# A nanobody against a Bacteroidota DUF4279 protein

A phenylalanine, flanked by a glutamate and an aspartate, sits in a highly charged loop of this DUF4279 domain-containing protein from Bacteroidota. That loop and nearby strands bearing aromatic and acidic side chains made up the site for a nanobody (VHH).

Target sequence, possibly a single domain of the protein: MKYQNLYIDFEPSWETYNKVTEIIGRIPQKHEKSEFDETNEPSTWWLQLLEDEENDIYVDFINVFMDLLEPKFDKLKNIGIEKENILIWLVYEYEQQCALGFNPKELERLGKNGIALNIDCHERRK

Starting nanobody: DVQLQESGGGLVQAGGSLRLSCAASGSIIEFLTVGWWRQAPGKEREFVARITIARRTTLADSVKGRFTISIDSAENTLALQMNRLKPEDTAVYYCFAHDKGNYWGQGTQVTVSS

Predicted structure:
Amino acid sequence: MKYQNLYIDFEPSWETYNKVTEIIGRIPQKHEKSEFDETNEPSTWWLQLLEDEENDIYVDFINVFMDLLEPKFDKLKNIGIEKENILIWLVYEYEQQCALGFNPKELERLGKNGIALNIDCHERRK
Amino acid sequence: DVQLQESGGGLVQAGGSLRLSCAASGSIIEFLTVGWWRQAPGKEREFVARITIARRTTLADSVKGRFTISIDSAENTLALQMNRLKPEDTAVYYCFAHDKGNYWGQGTQVTVSS
């Protein structure tokens, strides 16, 4: 299974969380209470995209997330969110082997904007 | 079902150092937050340190400047480096992880003698 996540991380604050929602213009994944959230204030805003491997639906997650982010970097910076707080993750739970490839233009887009691609490639439950 | 296991606890003299490790059955780098809590005899469990998926760290005021939290992605472990230990640091230390749920380790005893 593959899934693709955008995370935006900040000091715990409902105010910041709500501002990120307004700036990005998408409903985030539901905030789950953590034992670290003593004030019940979120410190992470995130979106998940899911590939449908059974129906061969491709999700161009790098371009999807970068389309949301690129016009908004200045607004995010104005509320204290730097590019180091913005994370794109690919999670690949493989059964036999983990094989990945990326379009060169997508990689160039990430590099020009200073956004890292983080990959977790691990074997599905033994 | 995520399992967490602490190691590295023990007896140390005041002013000494210990390094705690926490091994996870799942991928440690995927958690939204991982960290350490501690519980001294007769007291409530208290926050010690955390690190977020973006690697932003927070330490309790009582340990700032003495403790360091880190992730070793190659070993798939969370670490707590504890320096200049004091008798009041004596406690059971718990590894904690959060993503879709909350997961606790079994704890490791740290005893700091004067």

All structures and binding outcomes here were predicted by computer, and none was measured. Residues are numbered sequentially along each chain, without an antibody numbering scheme. Each step was made on, and compared with, the parent sequence, meaning the best design up to that point. The starting nanobody could not be placed on the target with confidence.

## Step 1: E30R

E30R, in CDR1, was predicted to be helpful and entered the parent sequence. The nanobody now had a credible pose, with Arg30 just grazing target Tyr7 and Asp120. Such light contact explained little, but replacing a negative charge with a positive one may have relieved repulsion from this acidic surface.

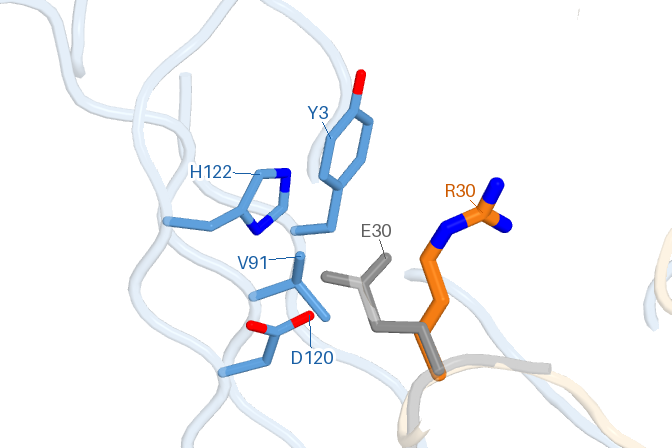
E30R near target Tyr3, Val91, Asp120 and His122, with the old side chain gray, the new one orange and target residues blue. These views use one predicted model apiece and draw its polar contacts as dashes; the description keeps to bonds found in a majority of the models.

## Step 2: I29A/T33E

The modelled interface improved with I29A/T33E, and both CDR1 substitutions were kept. Ile29 had rested on target Trp89 and Asp120, whereas the smaller Ala29 met only Trp89. Thr33 had packed against target Phe36, while Glu33 merely brushed target Ser34 and Ser43. These thinner contacts did not explain the gain, and neither substitution was tested alone.

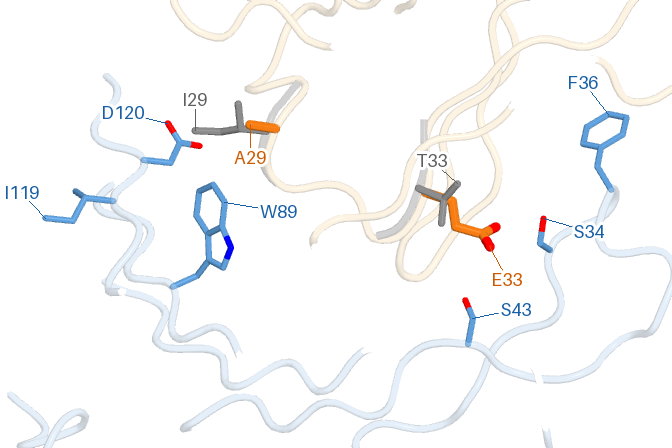
I29A/T33E with target Ser34, Phe36, Ser43, Trp89, Ile119 and Asp120.

## Step 3: N102Q

N102Q, in CDR3, was disfavored by the calculation. Asn102 had hydrogen-bonded to the backbone of target Lys33 and lain against Glu35. Gln102 kept the bond but leaned on target Ser34 instead, and binder His98 lost its own packing there. The extra methylene may have crowded its neighbor.

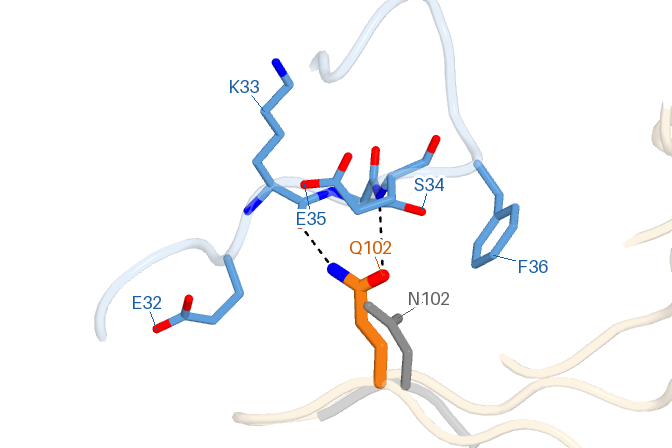
N102Q beside the target loop from Glu32 to Phe36.

## Step 4: H98N

With H98N, also in CDR3, the modelled interaction got weaker. His98 had hydrogen-bonded to the backbone of target Glu32 and packed against Glu32 and Ser34. Asn98 only skimmed that stretch, and binder Asn102 came away from target Glu35. The small amide apparently lacked the reach and flat surface of the imidazole ring.

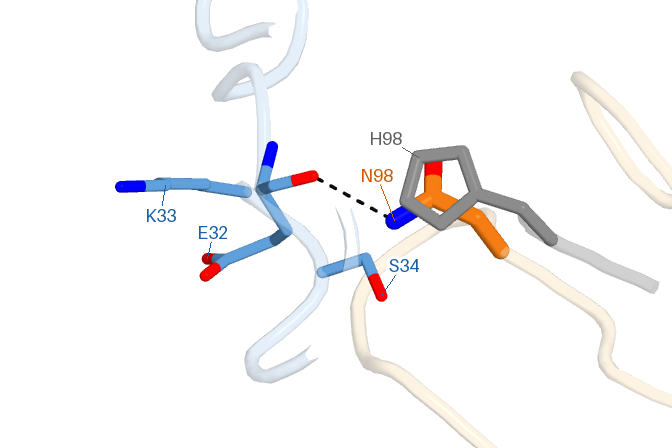
H98N with target Glu32, Lys33 and Ser34.

## Step 5: R56V

The predicted effect of R56V, in CDR2, was negative. Arg56 had formed salt bridges with target Asp9 and Glu11, packed against Glu11 and hydrogen-bonded to the Phe10 backbone. Short, uncharged Val56 made no lasting contact. New CDR1 contacts with target Tyr7, Glu93 and Asp120 evidently could not replace that network.

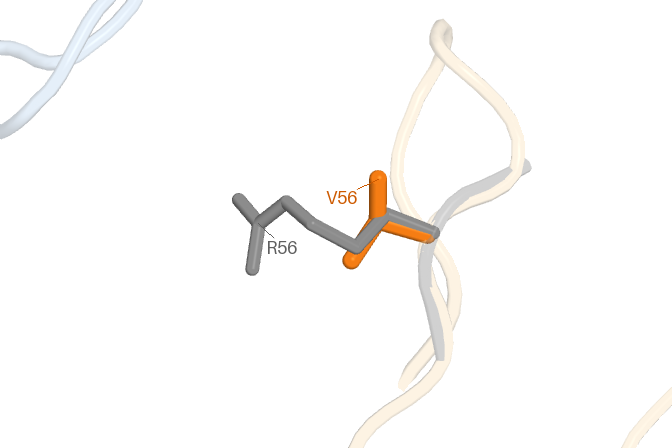
R56V with the old binder laid onto the new pose and no target residue close enough to draw.

## Step 6: R50H/N102M

The modelled interface deteriorated under R50H/N102M. At CDR2 position 50, neither arginine nor histidine held a steady contact. In CDR3, Met102 gave up asparagine's bond to the target Lys33 backbone and its packing on Glu35, scarcely reaching Ser34. Binder His98 also lost its packing on that serine. The visible damage centered on position 102, although R50H may have contributed.

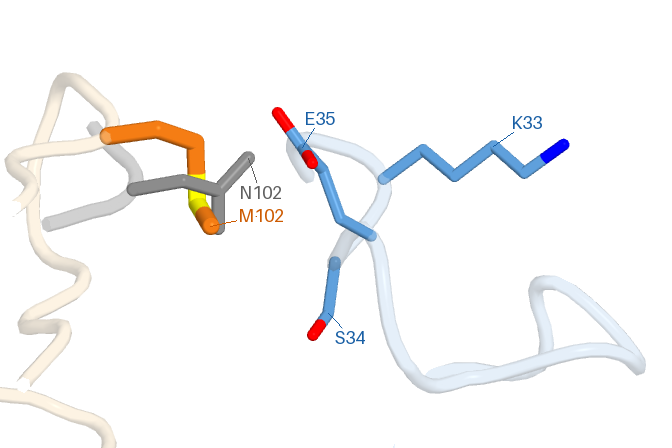
N102M with target Lys33, Ser34 and Glu35.

## Step 7: N102L

N102L was predicted to be harmful. Leucine's side chain cannot hydrogen-bond, so the link to the target Lys33 backbone disappeared, leaving only a faint touch on Glu35. Binder Trp37, in the framework, gained packing on that glutamate, but binder His98 lost its bond to the target Glu32 backbone. The two CDR3 residues seemed to support each other.

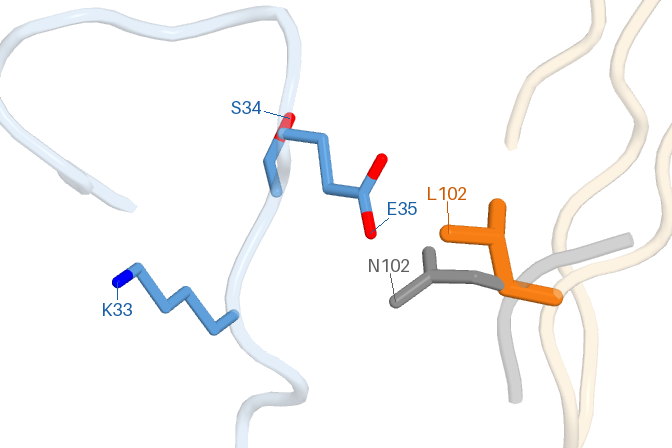
N102L with target Lys33, Ser34 and Glu35.

## Step 8: L32I

L32I, in CDR1, was predicted to be harmless but brought no clear gain, so leucine stayed. Leu32 had nestled against target Tyr7, Thr44 and Trp46. Ile32, branched closer to the backbone, missed Tyr7, while binder Arg30 gained a salt bridge with target Asp120. The loss and gain may have cancelled.

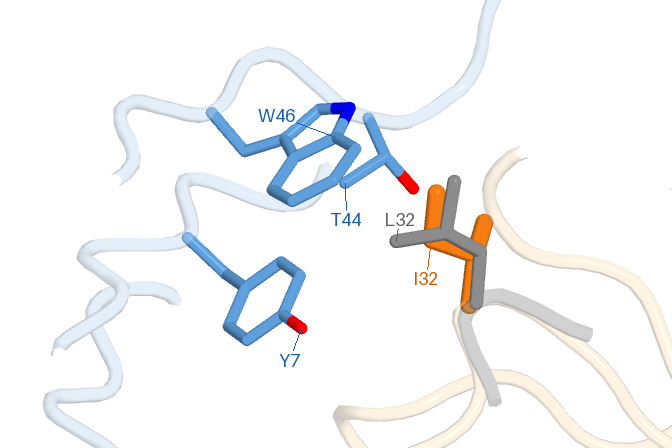
L32I with target Tyr7, Thr44 and Trp46.

## Step 9: T52N/R56M

The CDR2 pair T52N/R56M made the modelled interaction weaker. Asn52, like Thr52, only grazed target Asp9. Met56 did no more than that, forfeiting arginine's salt bridges and backbone bond, and new contacts from binder Ser27 and Ala29 to target Glu93 and Asp120 did not compensate. As with valine, the missing charged group was the likely cause.

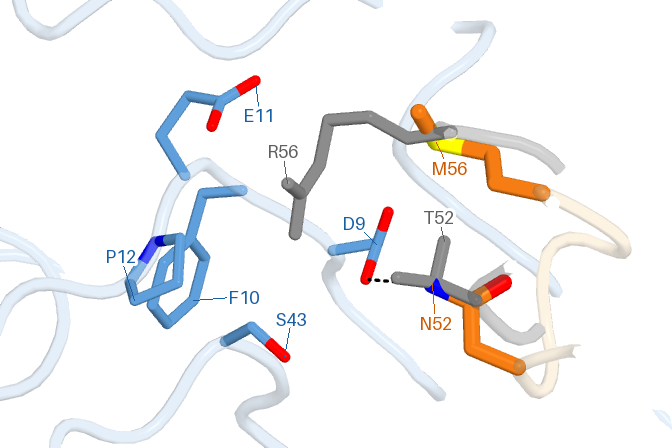
T52N/R56M with target Asp9, Phe10, Glu11, Pro12 and Ser43.

## Step 10: R30N/T52I

R30N/T52I had a strongly negative predicted effect. Arg30 had lightly touched target Tyr7 and Asp120, and Thr52 target Asp9, but now no reliable pose remained. Removing a positive charge near one aspartate and putting a hydrophobic group near another could both have hurt, and their shares could not be separated.

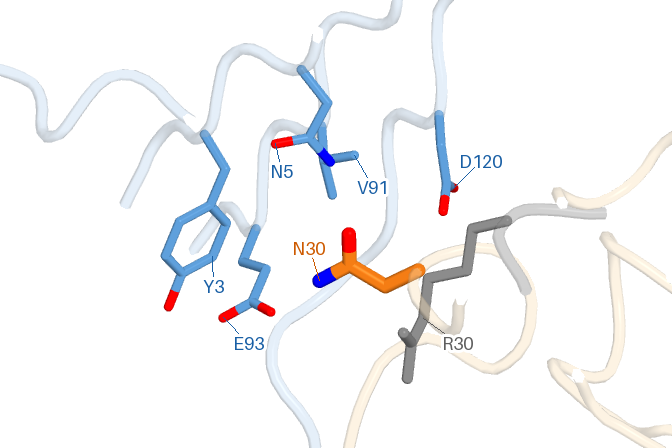
R30N with target Tyr3, Asn5, Val91, Glu93 and Asp120.

## Step 11: N102A

The calculation disfavored N102A. Ala102 still packed against target Glu35 but had no amide to bond with the Lys33 backbone. With no other contact changing, this suggested that the hydrogen bond itself mattered.

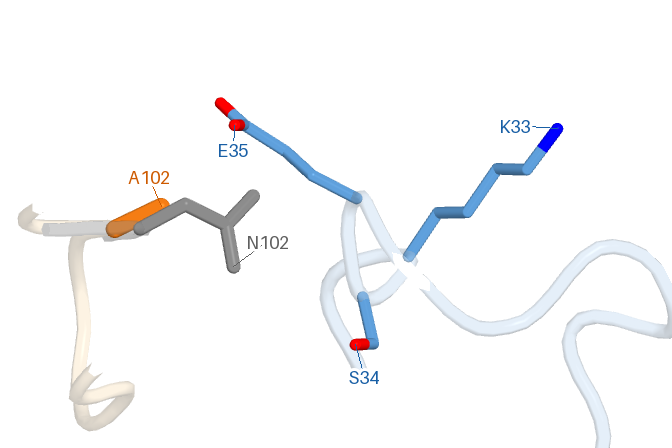
N102A with target Lys33, Ser34 and Glu35.

## Step 12: S27I/L32Y

With S27I/L32Y in CDR1, the modelled interface deteriorated. Ile27 stayed against target Asp120 but lacked serine's hydrogen bond to it. Tyr32 kept leucine's packing on target Tyr7 and Trp46 and added a hydrogen bond to Trp46, but lost Thr44. Binder Arg30 gained packing on target Trp89 and Asp120, plus a salt bridge to the latter. The lost hydroxyl or the bulky ring may have outweighed these gains.

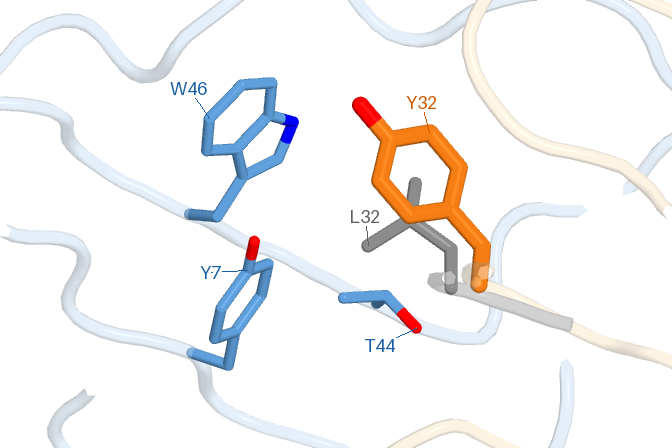
L32Y with target Tyr7, Thr44 and Trp46.

## Step 13: T52S/F96I

T52S/F96I made the modelled interaction stronger, and both substitutions joined the parent sequence. In CDR2, Ser52 hydrogen-bonded to target Asp9, which threonine had only brushed. In CDR3, Ile96 retained phenylalanine's packing on target Phe36 and added Glu35. Binder Arg30 also settled against target Trp89 and Asp120, forming a salt bridge with the aspartate. Smaller side chains may have allowed a closer fit, though neither could be credited alone.

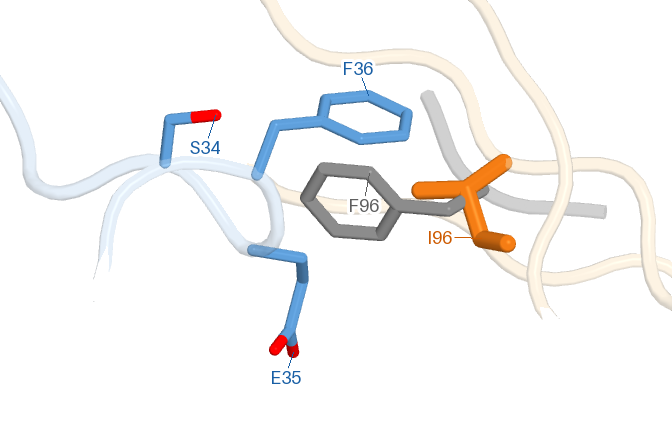
F96I with target Ser34, Glu35 and Phe36.

## Step 14: R56L/N102Q

R56L/N102Q was predicted to be very harmful, and the complex could no longer be modelled with confidence. Arg56 had engaged target Asp9, Phe10 and Glu11, while Asn102 by now bonded to the backbones of target Lys33 and Glu35. Disturbing both polar anchors together was probably more than the interface could absorb.

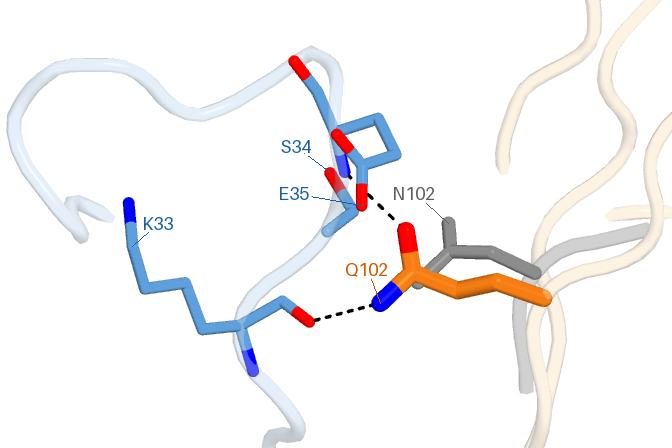
N102Q with target Lys33, Ser34 and Glu35.

## Step 15: D99E

The predicted effect of D99E, in CDR3, was neutral, and the parent sequence was retained. Asp99 had no steady partner, and the longer Glu99 only just reached target Trp46. A conservative change at the edge of the interface presumably had little to alter.

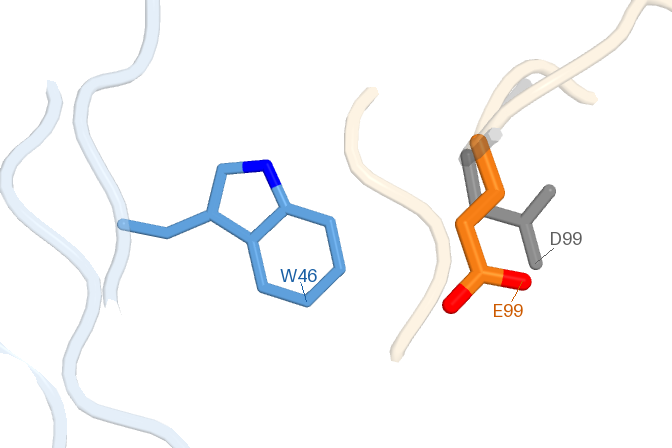
D99E with target Trp46.

## Step 16: L32M

L32M was favored by the calculation and carried forward. Met32 packed against target Tyr7, Thr44 and Trp46, just as leucine had, and binder Ile53 gained contact with target Leu87. Methionine's flexible, unbranched chain may have fitted the aromatic patch better and let CDR2 settle closer.

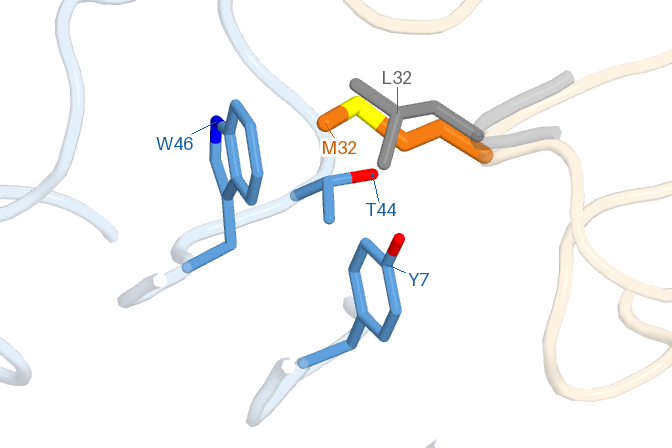
L32M with target Tyr7, Thr44 and Trp46.

## Step 17: I53S

The modelled interaction got much weaker with I53S. Ile53, in CDR2, had covered target Tyr7, Asp9, Leu87 and Trp89, whereas Ser53 made only glancing contact with Tyr7 and Leu87. A small polar side chain probably left this largely hydrophobic strand surface unfilled.

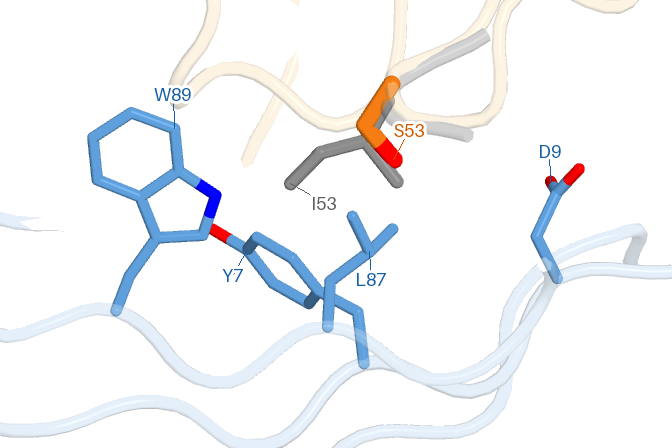
I53S with target Tyr7, Asp9, Leu87 and Trp89.

## Step 18: S52R/R56Y

S52R/R56Y was heavily disfavored by the calculation. Arg52 replaced serine's hydrogen bond to target Asp9 with a salt bridge and also bonded to target Ser43 and Thr44. Tyr56, however, kept none of arginine's contacts. The pose shifted, with binder Ser27 moving toward target Glu93 and binder Ala29 leaving target Trp89. An arginine elsewhere in CDR2 apparently could not stand in for Arg56.

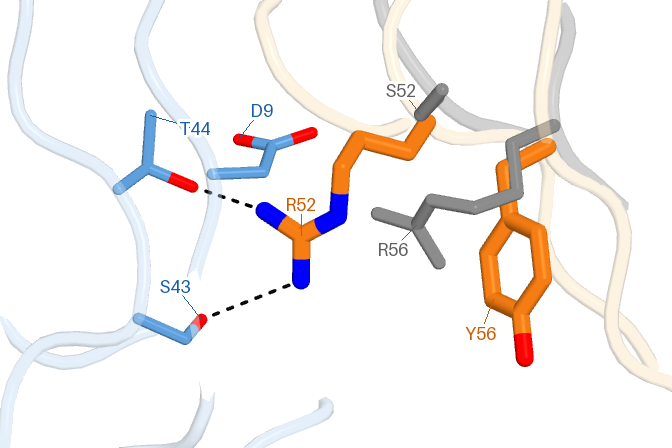
S52R/R56Y with target Asp9, Ser43 and Thr44, the old binder laid onto the new pose.

## Step 19: N102R

N102R had a negative predicted effect. Arg102 formed a salt bridge with target Glu35 and packed against it, but lost asparagine's backbone bonds to Lys33 and Glu35. Binder His98 also lost its hold on target Glu32. Fitting the loop backbone seemed to matter more here than matching its charge.

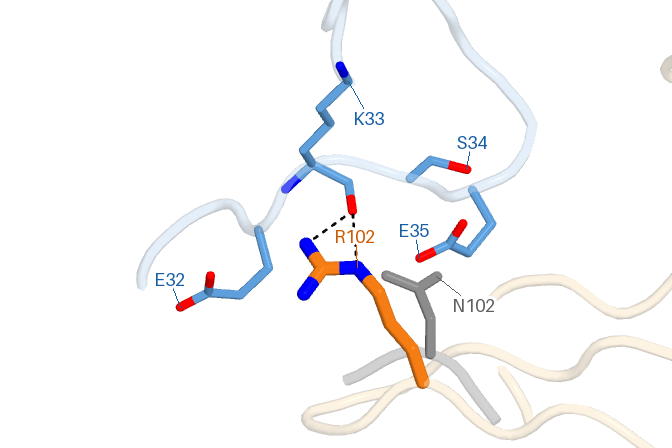
N102R with target Glu32, Lys33, Ser34 and Glu35.

## The resulting design

The best design overall came from step 16 and carried I29A/E30R/L32M/T33E/T52S/F96I. It was predicted to bind far better than the start, though its modelled interface was only moderately confident.

Final nanobody: DVQLQESGGGLVQAGGSLRLSCAASGSIARFMEVGWWRQAPGKEREFVARISIARRTTLADSVKGRFTISIDSAENTLALQMNRLKPEDTAVYYCIAHDKGNYWGQGTQVTVSS

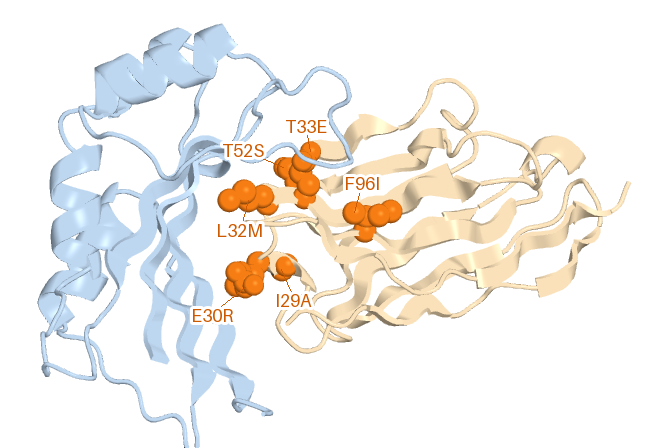
The whole final complex, with the target pale blue, the binder pale orange and side chains that differ from the start as orange spheres.

## What the target wants from a binder

On the target's strands, the predictions favored hydrophobic packing bordered by polar partners for the acidic residues. Binder Ile53 covered target Tyr7, Leu87 and Trp89, and flexible Met32 suited target Tyr7, Thr44 and Trp46. Binder Arg56 paired with target Asp9 and Glu11, supported by the small hydroxyl of Ser52, while binder Arg30 and Ser27 engaged target Asp120.

At the charged loop, the predictions favored compact side chains that hydrogen-bond to the backbone, namely binder His98 and Asn102. Target Phe36 was surrounded by binder Glu33, Trp37, Phe47, Arg50 and Ile96, although their individual contributions were not isolated.

The calculations argued against removing Arg56, making position 53 small and polar, returning an acid to position 30, or swapping His98 for asparagine. Every replacement tried for Asn102 also fared worse, whether smaller, longer, hydrophobic or positively charged. A new salt bridge was not predicted to help when it came at the cost of established backbone bonds.